A nanobody against a sigma-32 factor-like protein

The target was an RNA polymerase sigma-32 factor-like protein from Ramlibacter tataouinensis, or possibly one domain of it. Its site lay on two helical stretches, with hydrophobic side chains flanked by charged and polar ones. The binder was a nanobody of 122 residues, numbered sequentially along the chain. All structures and binding effects here were inferred by computation, not observed.

Target sequence: MVRDQDDIAIAFSLWEQARKELAEAENRLYDRRKANTDPKALDVLDAEIAVLRVRADRLLGQAIEALREQANKLSGGQRRPDRPGKKN

Starting nanobody: QVQLQESGGGLVQAGDSLRLSCTTSGSLSSIFFVGWFRQAPGEEREFGASITNTGGTLYADSVKGRFTISRDNAKNTVYLQMNSLKAEDTAVYYCAAVRRSSSSSSSYDEYWGQGTQVTVSS

The two are predicted to dock like this:
Amino acid sequence: MVRDQDDIAIAFSLWEQARKELAEAENRLYDRRKANTDPKALDVLDAEIAVLRVRADRLLGQAIEALREQANKLSGGQRRPDRPGKKN
Amino acid sequence: QVQLQESGGGLVQAGDSLRLSCTTSGSLSSIFFVGWFRQAPGEEREFGASITNTGGTLYADSVKGRFTISRDNAKNTVYLQMNSLKAEDTAVYYCAAVRRSSSSSSSYDEYWGQGTQVTVSS
């Protein structure tokens, strides 16, 4: 059974992975721009970065929604008793 | 563990500005997400604004252009500057923070503050 804590951890883990992939692609563009003036090769990498950015933004939105849903289920941010989870 | 303390709430008039603060008990540099949420009486808590450890910001449409989120790592504080306040901004404002668990790279800890009341009279 997936807990609210697990939902949040999954969502932020996916978002963090997407952020890493985006950062790696941005670093490749930076390196290629310094070493290569072929505008077609740079256009391909720019398109990849745009897709990765949209994905990272979508995953962040999902993580934010997971936080909102937890708060609405747990008055005052308390963890629900029937969920397996970390201890205080 | 991380404790969050909101401050800066109060009673203001429509059109006024107010700045909320969310201060963390630990280093803000270890917290990769801080978000402000709000809850009006009888309503569900809703997202307002967020800022990440890399400085990226996101705003709900209802506050975009009026609210600005920022962070000051030296003071372990995230700010929400609220301008052009309206009666519908009346709510309890909560900050939430997320950090990676120090003992597991696949585990995350989330923390909520107790909230600060913002009341905007018309």
């Amino acid at each position: 059974m997936v807990r609210d804590q697990d939902d949040i951890a999954i969502a932020f883990s996916l978002w963090e992975q997407a952020r890493k992939e985006l950062a790696e692609a941005e670093n490749r563009l930076y390196d290629r721009r310094k070493a290569n003036t072929d505008p077609k090769a740079l256009d391909v990498l720019d398109a990849e970065i745009a897709v990765l950015r949209v994905r990272a933004d979508r995953l962040l939105g999902q993580a934010i929604e997971a936080l909102r849903e937890q708060a609405n289920k747990l008055s005052g941010g308390q963890r629900r008793p029937d969920r397996p989870g970390k201890k205080n | 563990q991380v404790q969050l303390q909101e401050s800066g709430g109060g009673l203001v008039q429509a059109g006024d500005s107010l700045r909320l603060s969310c201060t963390t008990s630990g280093s803000l540099s270890s917290i990769f997400f801080v978000g402000w949420f709000r809850q009006a009486p009888g309503e569900e808590r809703e997202f307002g604004a967020s800022i990440t450890n890399t400085g990226g910001t996101l705003y709900a449409d209802s506050v975009k252009g009026r609210f600005t989120i920022s962070r000051d790592n030296a003071k372990n504080t995230v700010y929400l500057q609220m301008n052009s306040l309206k009666a519908e901004d009346t709510a309890v404002y909560y900050c939430a923070a997320v950090r990676r668990s120090s003992s597991s790279s696949s585990s995350y800890d989330e923390y909520w503050g107790q909230g600060t009341q913002v009341t905007v009279s018309s």

In the starting model, the binder's F32 and F33 in CDR1, V98 and Y108 in CDR3, and framework residues F37, F47 and W112 covered a patch formed by the target's F12, W15, L60, I64 and L67. Around it, the binder's R100 and E44 made salt bridges with the target's E16 and R68, respectively. Each round applied swaps to the working design, meaning the best one so far.

Round one tried S50W+R100Y, and association was predicted to be strongly disfavored relative to the working design. In CDR2, S50 had only grazed the target's I64, while R100 had paired with the target's E16. The variant could not be placed reliably, so added bulk, the removal of that positive charge, or both might have been responsible.

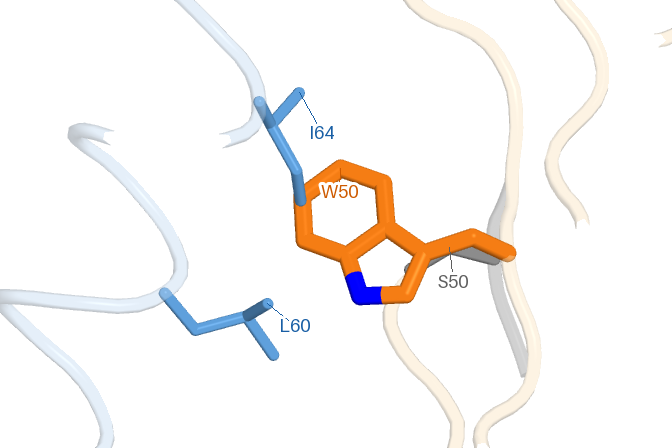
S50W near the target's L60 and I64, with the variant laid onto the earlier pose; in close-ups the old side chain is gray, the new one orange and target residues blue. Only one of the repeated predictions is pictured each time, with dashes for its possible hydrogen bonds; the discussion ignores those that don't recur across predictions.

After T52P+E110Y in round two, predicted binding was on par with the working design, which was retained. Proline in CDR2 still rested against the target's W15. Tyrosine in CDR3 kept the glutamate's contacts with the target's I8, L67 and Q70 and reached Q5, but lost the salt bridge to K86. The binder's F32 and T54 also picked up the target's R19, without a net benefit.

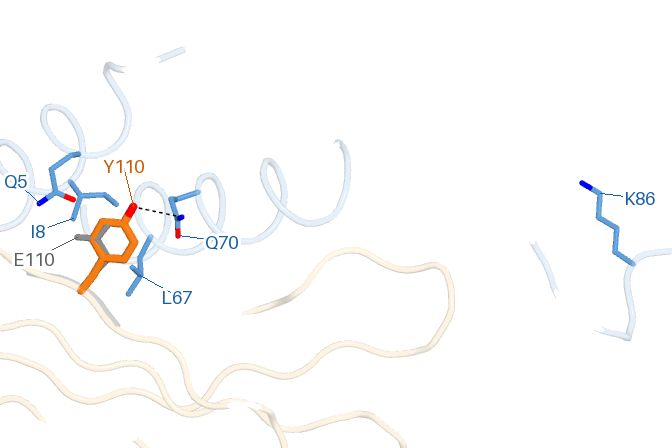
E110Y with the target's Q5, I8, L67, Q70 and K86.

Round three made the single swap F33S, and modelled binding moved sharply downward. The phenylalanine had nestled among the target's F12, L60, I64 and L67, touching both helical stretches. With serine, no dependable complex emerged. A small polar side chain probably left that greasy surface unfilled.

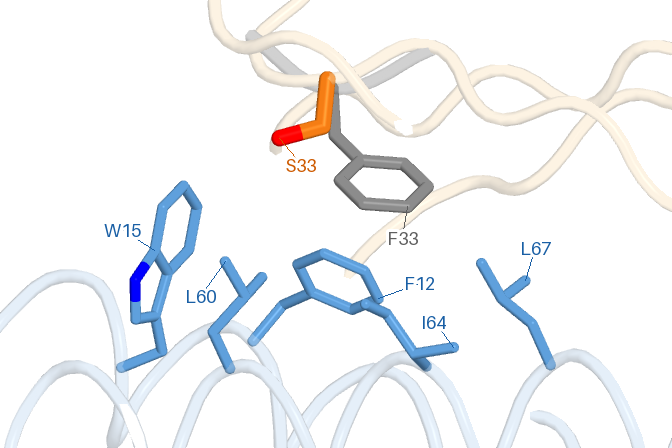
F33S, laid onto the earlier pose, with the target's F12, W15, L60, I64 and L67.

For the binder carrying S50H+Y108E in round four, predicted association was heavily disfavored. Y108 had lain along the target's A9, F12 and S13 and hydrogen-bonded to E16. Glutamate would remove the ring and bring a negative charge near that acidic residue. But the binder's position 50 had grown too, and without a trustworthy pose the two effects could not be separated.

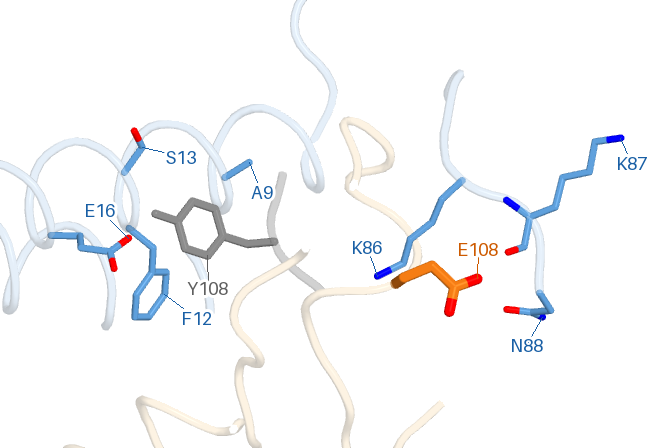
Y108E, laid onto the earlier pose, with target residues including A9, F12, S13 and E16.

With F33Y+E110T in round five, computed binding was about equal to that of the working design, so neither swap was kept. Tyrosine preserved the phenylalanine's hydrophobic contacts. Threonine hydrogen-bonded to the target's Q5 and Q70 and still touched I8 and L67. Once again, the salt bridge to the target's K86 disappeared at no evident cost.

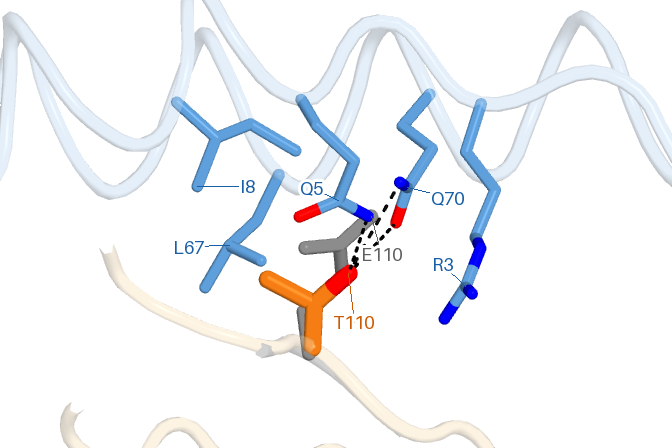
E110T with the target's R3, Q5, I8, L67 and Q70, the old binder laid onto the new pose.

Round six tested F33A, and per the model, binding dropped steeply. No convincing arrangement of the two proteins remained. Alanine is nonpolar, so serine's polarity was unlikely to have been the whole problem earlier. A methyl group seemed too small to cover the target's F12, L60, I64 and L67.

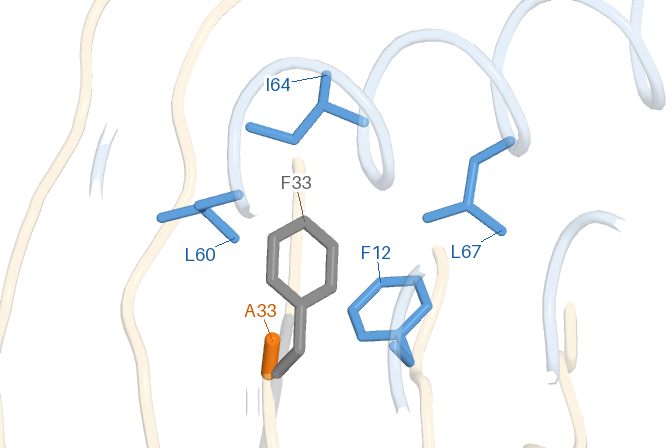
F33A, laid onto the earlier pose, with the target's F12, L60, I64 and L67.

In round seven, V98A+S106H left association strongly disfavored in the prediction. Both positions were in CDR3, where V98 had pressed against the target's F12 and L67 and S106 had no lasting contact. The variant's placement was uncertain. Trimming the valine was the more obvious suspect, although the histidine could have disturbed the loop.

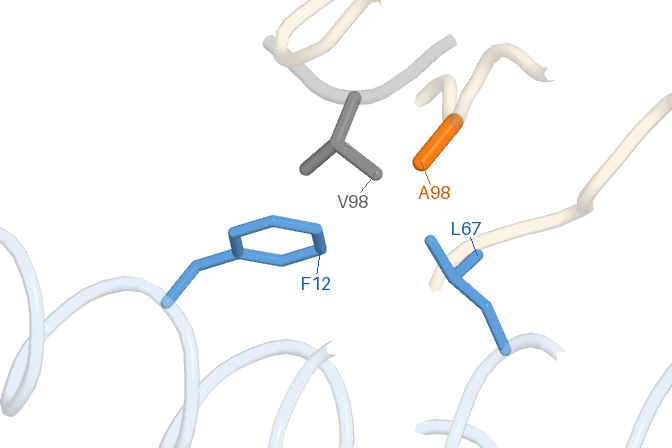
V98A with the target's F12 and L67.

Round eight tried S50I alone, and expected binding was far worse than that of the working design. The serine had scarcely reached the target's I64, which might have suggested room for a hydrophobic group, yet isoleucine gave no credible complex. Together with the tryptophan and histidine variants, this pointed to a position that needed to stay small.

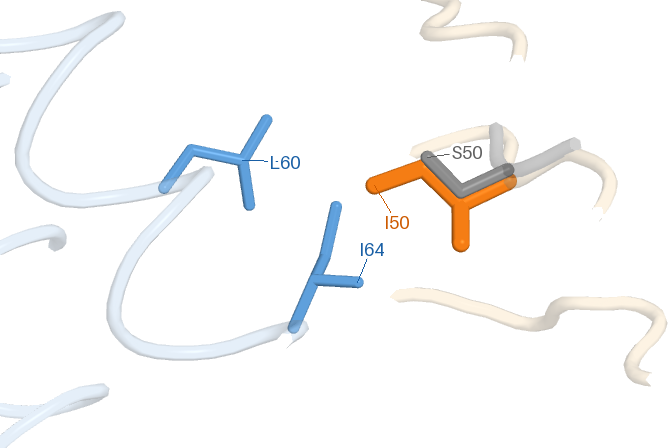
S50I, laid onto the earlier pose, near the target's L60 and I64.

After S102R in round nine, modelled binding moved neither up nor down, and the working design stood. Neither serine nor arginine at this CDR3 position held a contact with the target. The new charge apparently had no partner.

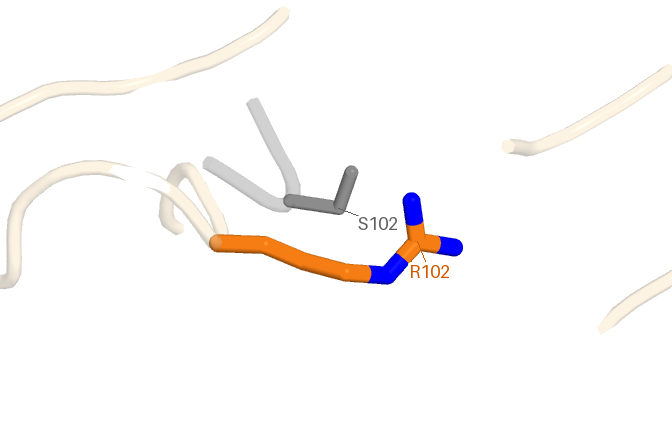
S102R, with no target residue close enough to be drawn.

For the binder carrying D109W in round ten, computed association was greatly disfavored. This CDR3 aspartate had merely brushed the target's K86, and the variant could not be positioned with confidence. So faint a contact did not explain so large a loss; tryptophan may have altered how the loop sat.

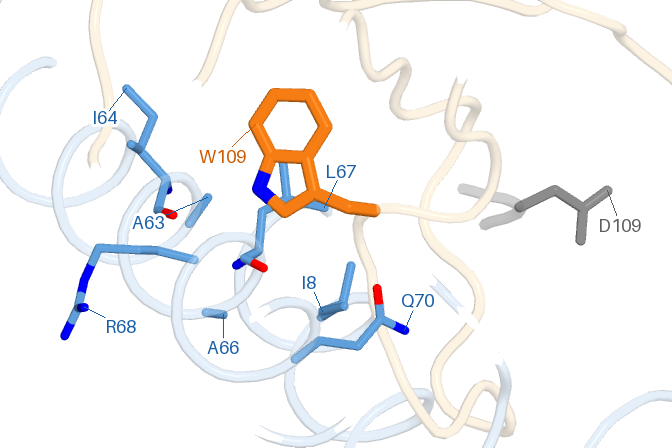
D109W, laid onto the earlier pose, with target residues including I8, I64, L67 and Q70.

Round eleven combined L58F+E110Q, and predicted binding was better than that of the working design. In CDR2, leucine had hardly met the target's I64, whereas phenylalanine lay against D57, L60 and I64. Glutamine kept the target's L67 and the hydrogen bond to Q70, while giving up I8 and K86. Wider coverage by the ring was a plausible cause, though neither swap was tested alone. Both entered the working design.

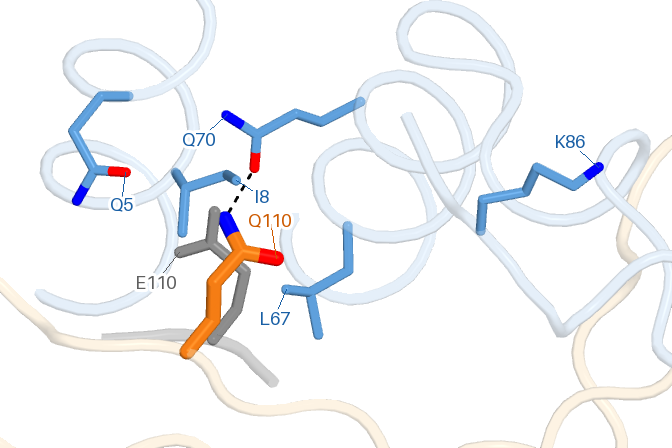
E110Q with the target's Q5, I8, L67, Q70 and K86.

With F33W in round twelve, binding stayed level in the model. Tryptophan held the target's F12, L60, I64 and L67 and extended to W15. The patch evidently accepted a larger ring without rewarding it, and phenylalanine remained.

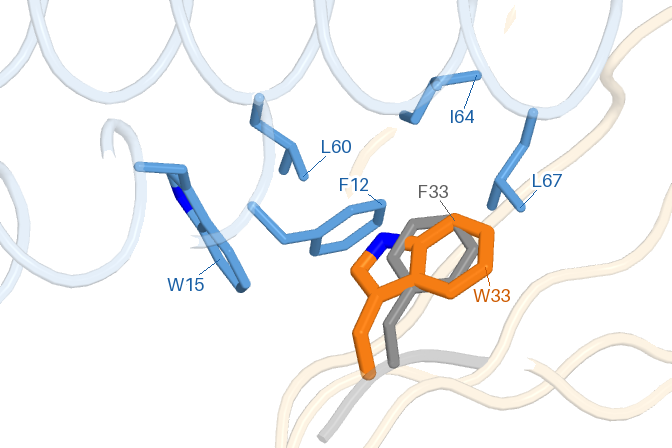
F33W with the target's F12, W15, L60, I64 and L67.

Round thirteen brought N53D+F58R, and association was predicted to be favored over the working design. In CDR2, N53 had by then lost its initial hydrogen bond to the target's R19, and aspartate formed a salt bridge there. Arginine traded the phenylalanine's packing for a salt bridge with the target's D57 and a hydrogen bond to its backbone. Matching charges at the rim likely helped, though the credit could not be divided. Both swaps were carried forward.

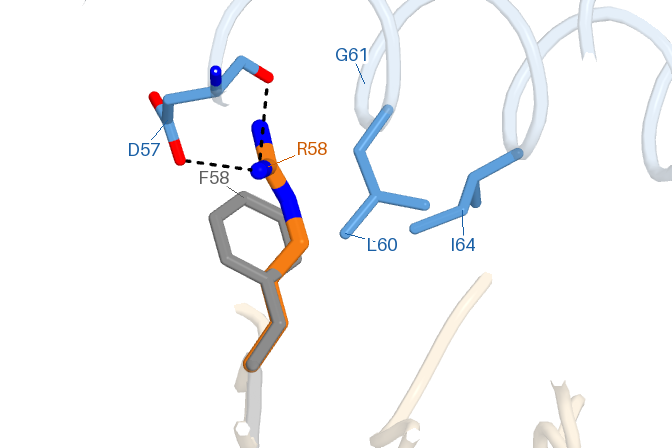
F58R with the target's D57, L60, G61 and I64, the old binder laid onto the new pose.

After F32D+F33V in round fourteen, expected binding matched that of the working design, and the pair was set aside. Aspartate left the target's F12, kept W15 and bridged to R19, but sat close to the like-charged E16. Valine touched only the target's W15. Elsewhere, the binder's R58 gained the target's L60, and its Y108 lost A9. The ring at position 33 was therefore dispensable in this combination, perhaps because the new interactions compensated.

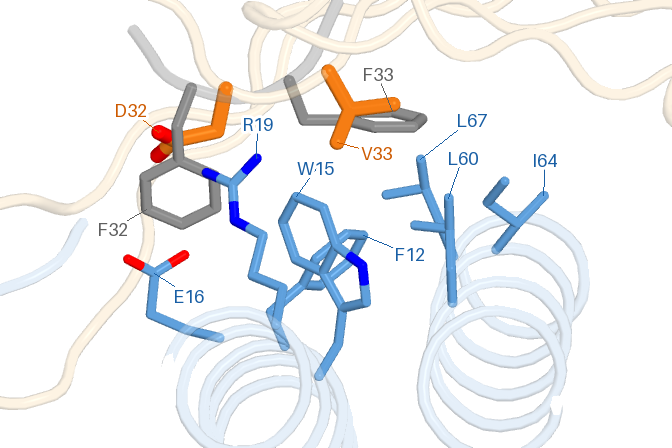
F32D+F33V with the target's F12, W15, E16, R19, L60, I64 and L67.

Round fifteen tried F33R+V98A, and per the model, binding fell a long way, with no reliable pose. Both original residues had touched the target's F12 and L67. Putting a charge against that hydrophobic surface while shrinking its neighbor probably undermined the center of the interface.

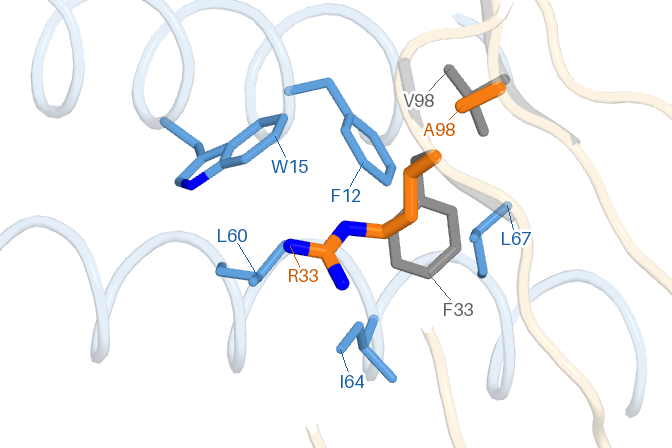
F33R+V98A, laid onto the earlier pose, with the target's F12, W15, L60, I64 and L67.

For the binder carrying F32I in round sixteen, modelled association was favored, and the variant became the working design. Phenylalanine had touched the target's F12 and W15, while isoleucine rested on W15 and E16. The gain belonged to this swap alone. The contacts did not make the reason plain, but the smaller, branched side chain may have fitted the helix surface more comfortably.

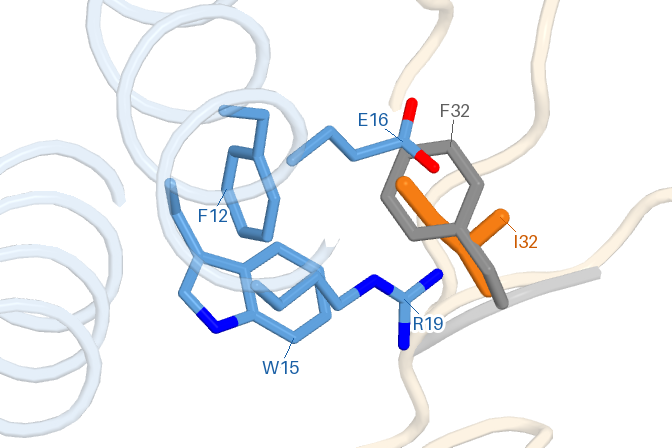
F32I with the target's F12, W15, E16 and R19.

With F33A+T52E in round seventeen, predicted binding was much worse than that of the working design. Glutamate kept the threonine's contact with the target's W15 and added a salt bridge to R19. Alanine, however, lost steady contact with the target, and the binder's V98 came away from the target's L67. As F33A had already fared badly alone, it was the likely cause, and the extra bridge did not rescue it.

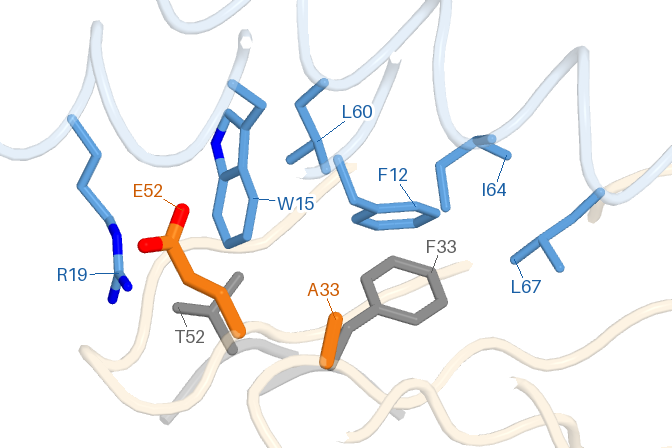
F33A+T52E with the target's F12, W15, R19, L60, I64 and L67.

After D109F+Y111N in round eighteen, computed binding neither rose nor fell, leaving the working design unchanged. Neither CDR3 residue had been holding the target. Phenylalanine just reached the target's Q5, and asparagine found no partner. The binder's Y108 gained a backbone hydrogen bond to the target's Q5, and its Q110 settled against I8 and Q70, but these peripheral additions seemed to count for little.

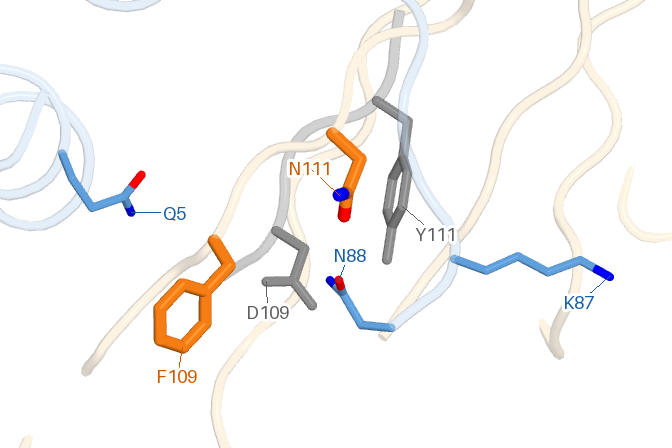
D109F+Y111N with the target's Q5, K87 and N88.

For the binder carrying F33Y+D109Y in round nineteen, predicted association was on par with the working design, and neither swap was adopted. Y33 reproduced the phenylalanine's contacts, and Y109 skimmed the target's Q5. The binder's R58, Y108 and Q110 picked up the target's I64, Q5 and I8, respectively. Position 109 thus tolerated some aromatic rings, so the earlier loss may have reflected tryptophan's size or the different design it was tried in.

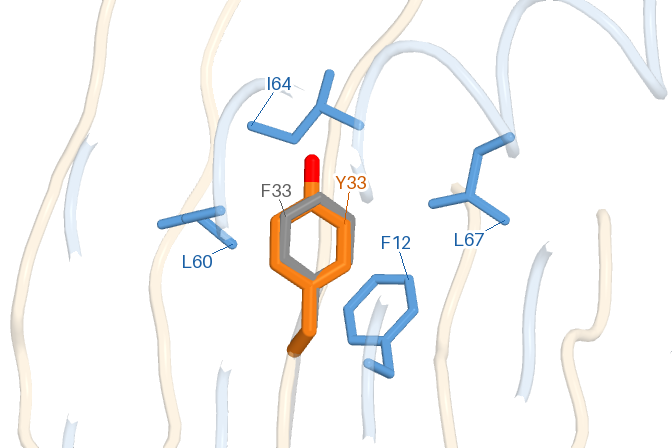
F33Y with the target's F12, L60, I64 and L67.

The best design overall came from round sixteen and carried F32I+N53D+L58R+E110Q relative to the start. Its predicted binding was far better than the starting nanobody's, and its interface was modelled with confidence.

Final nanobody: QVQLQESGGGLVQAGDSLRLSCTTSGSLSSIIFVGWFRQAPGEEREFGASITDTGGTRYADSVKGRFTISRDNAKNTVYLQMNSLKAEDTAVYYCAAVRRSSSSSSSYDQYWGQGTQVTVSS

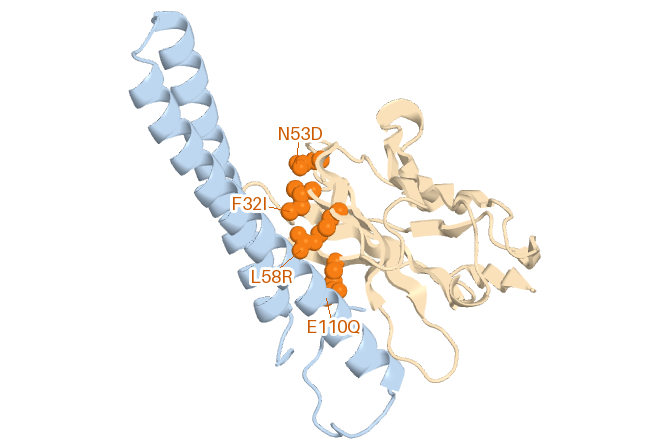
The whole final complex, with the target pale blue, the binder pale orange and side chains that differ from the start as orange spheres.

What the predictions favored against this target was a well-filled hydrophobic center with matched charges around it. On the binder, that meant an aromatic ring at 33 over the target's F12, L60, I64 and L67, and isoleucine at 32 against the target's W15. The binder's V98, R100 and Y108 appeared worth keeping, although they were only changed alongside other swaps. Its framework residues F37, E44, R45, F47 and W112 covered the target's stretch from I64 to N72 and were never varied.

At the rim, the predictions favored the pairing of an acid at binder position 53, facing the target's R19, with arginine at 58, facing the target's D57. Binder position 110 accepted several side chains, all of which hydrogen-bonded to the target's Q70. The changes to avoid in the binder were alanine or serine at 33, enlargement of S50, tryptophan at 109 and probably arginine at 33. Extra contacts toward the target's Q5 brought no predicted gain.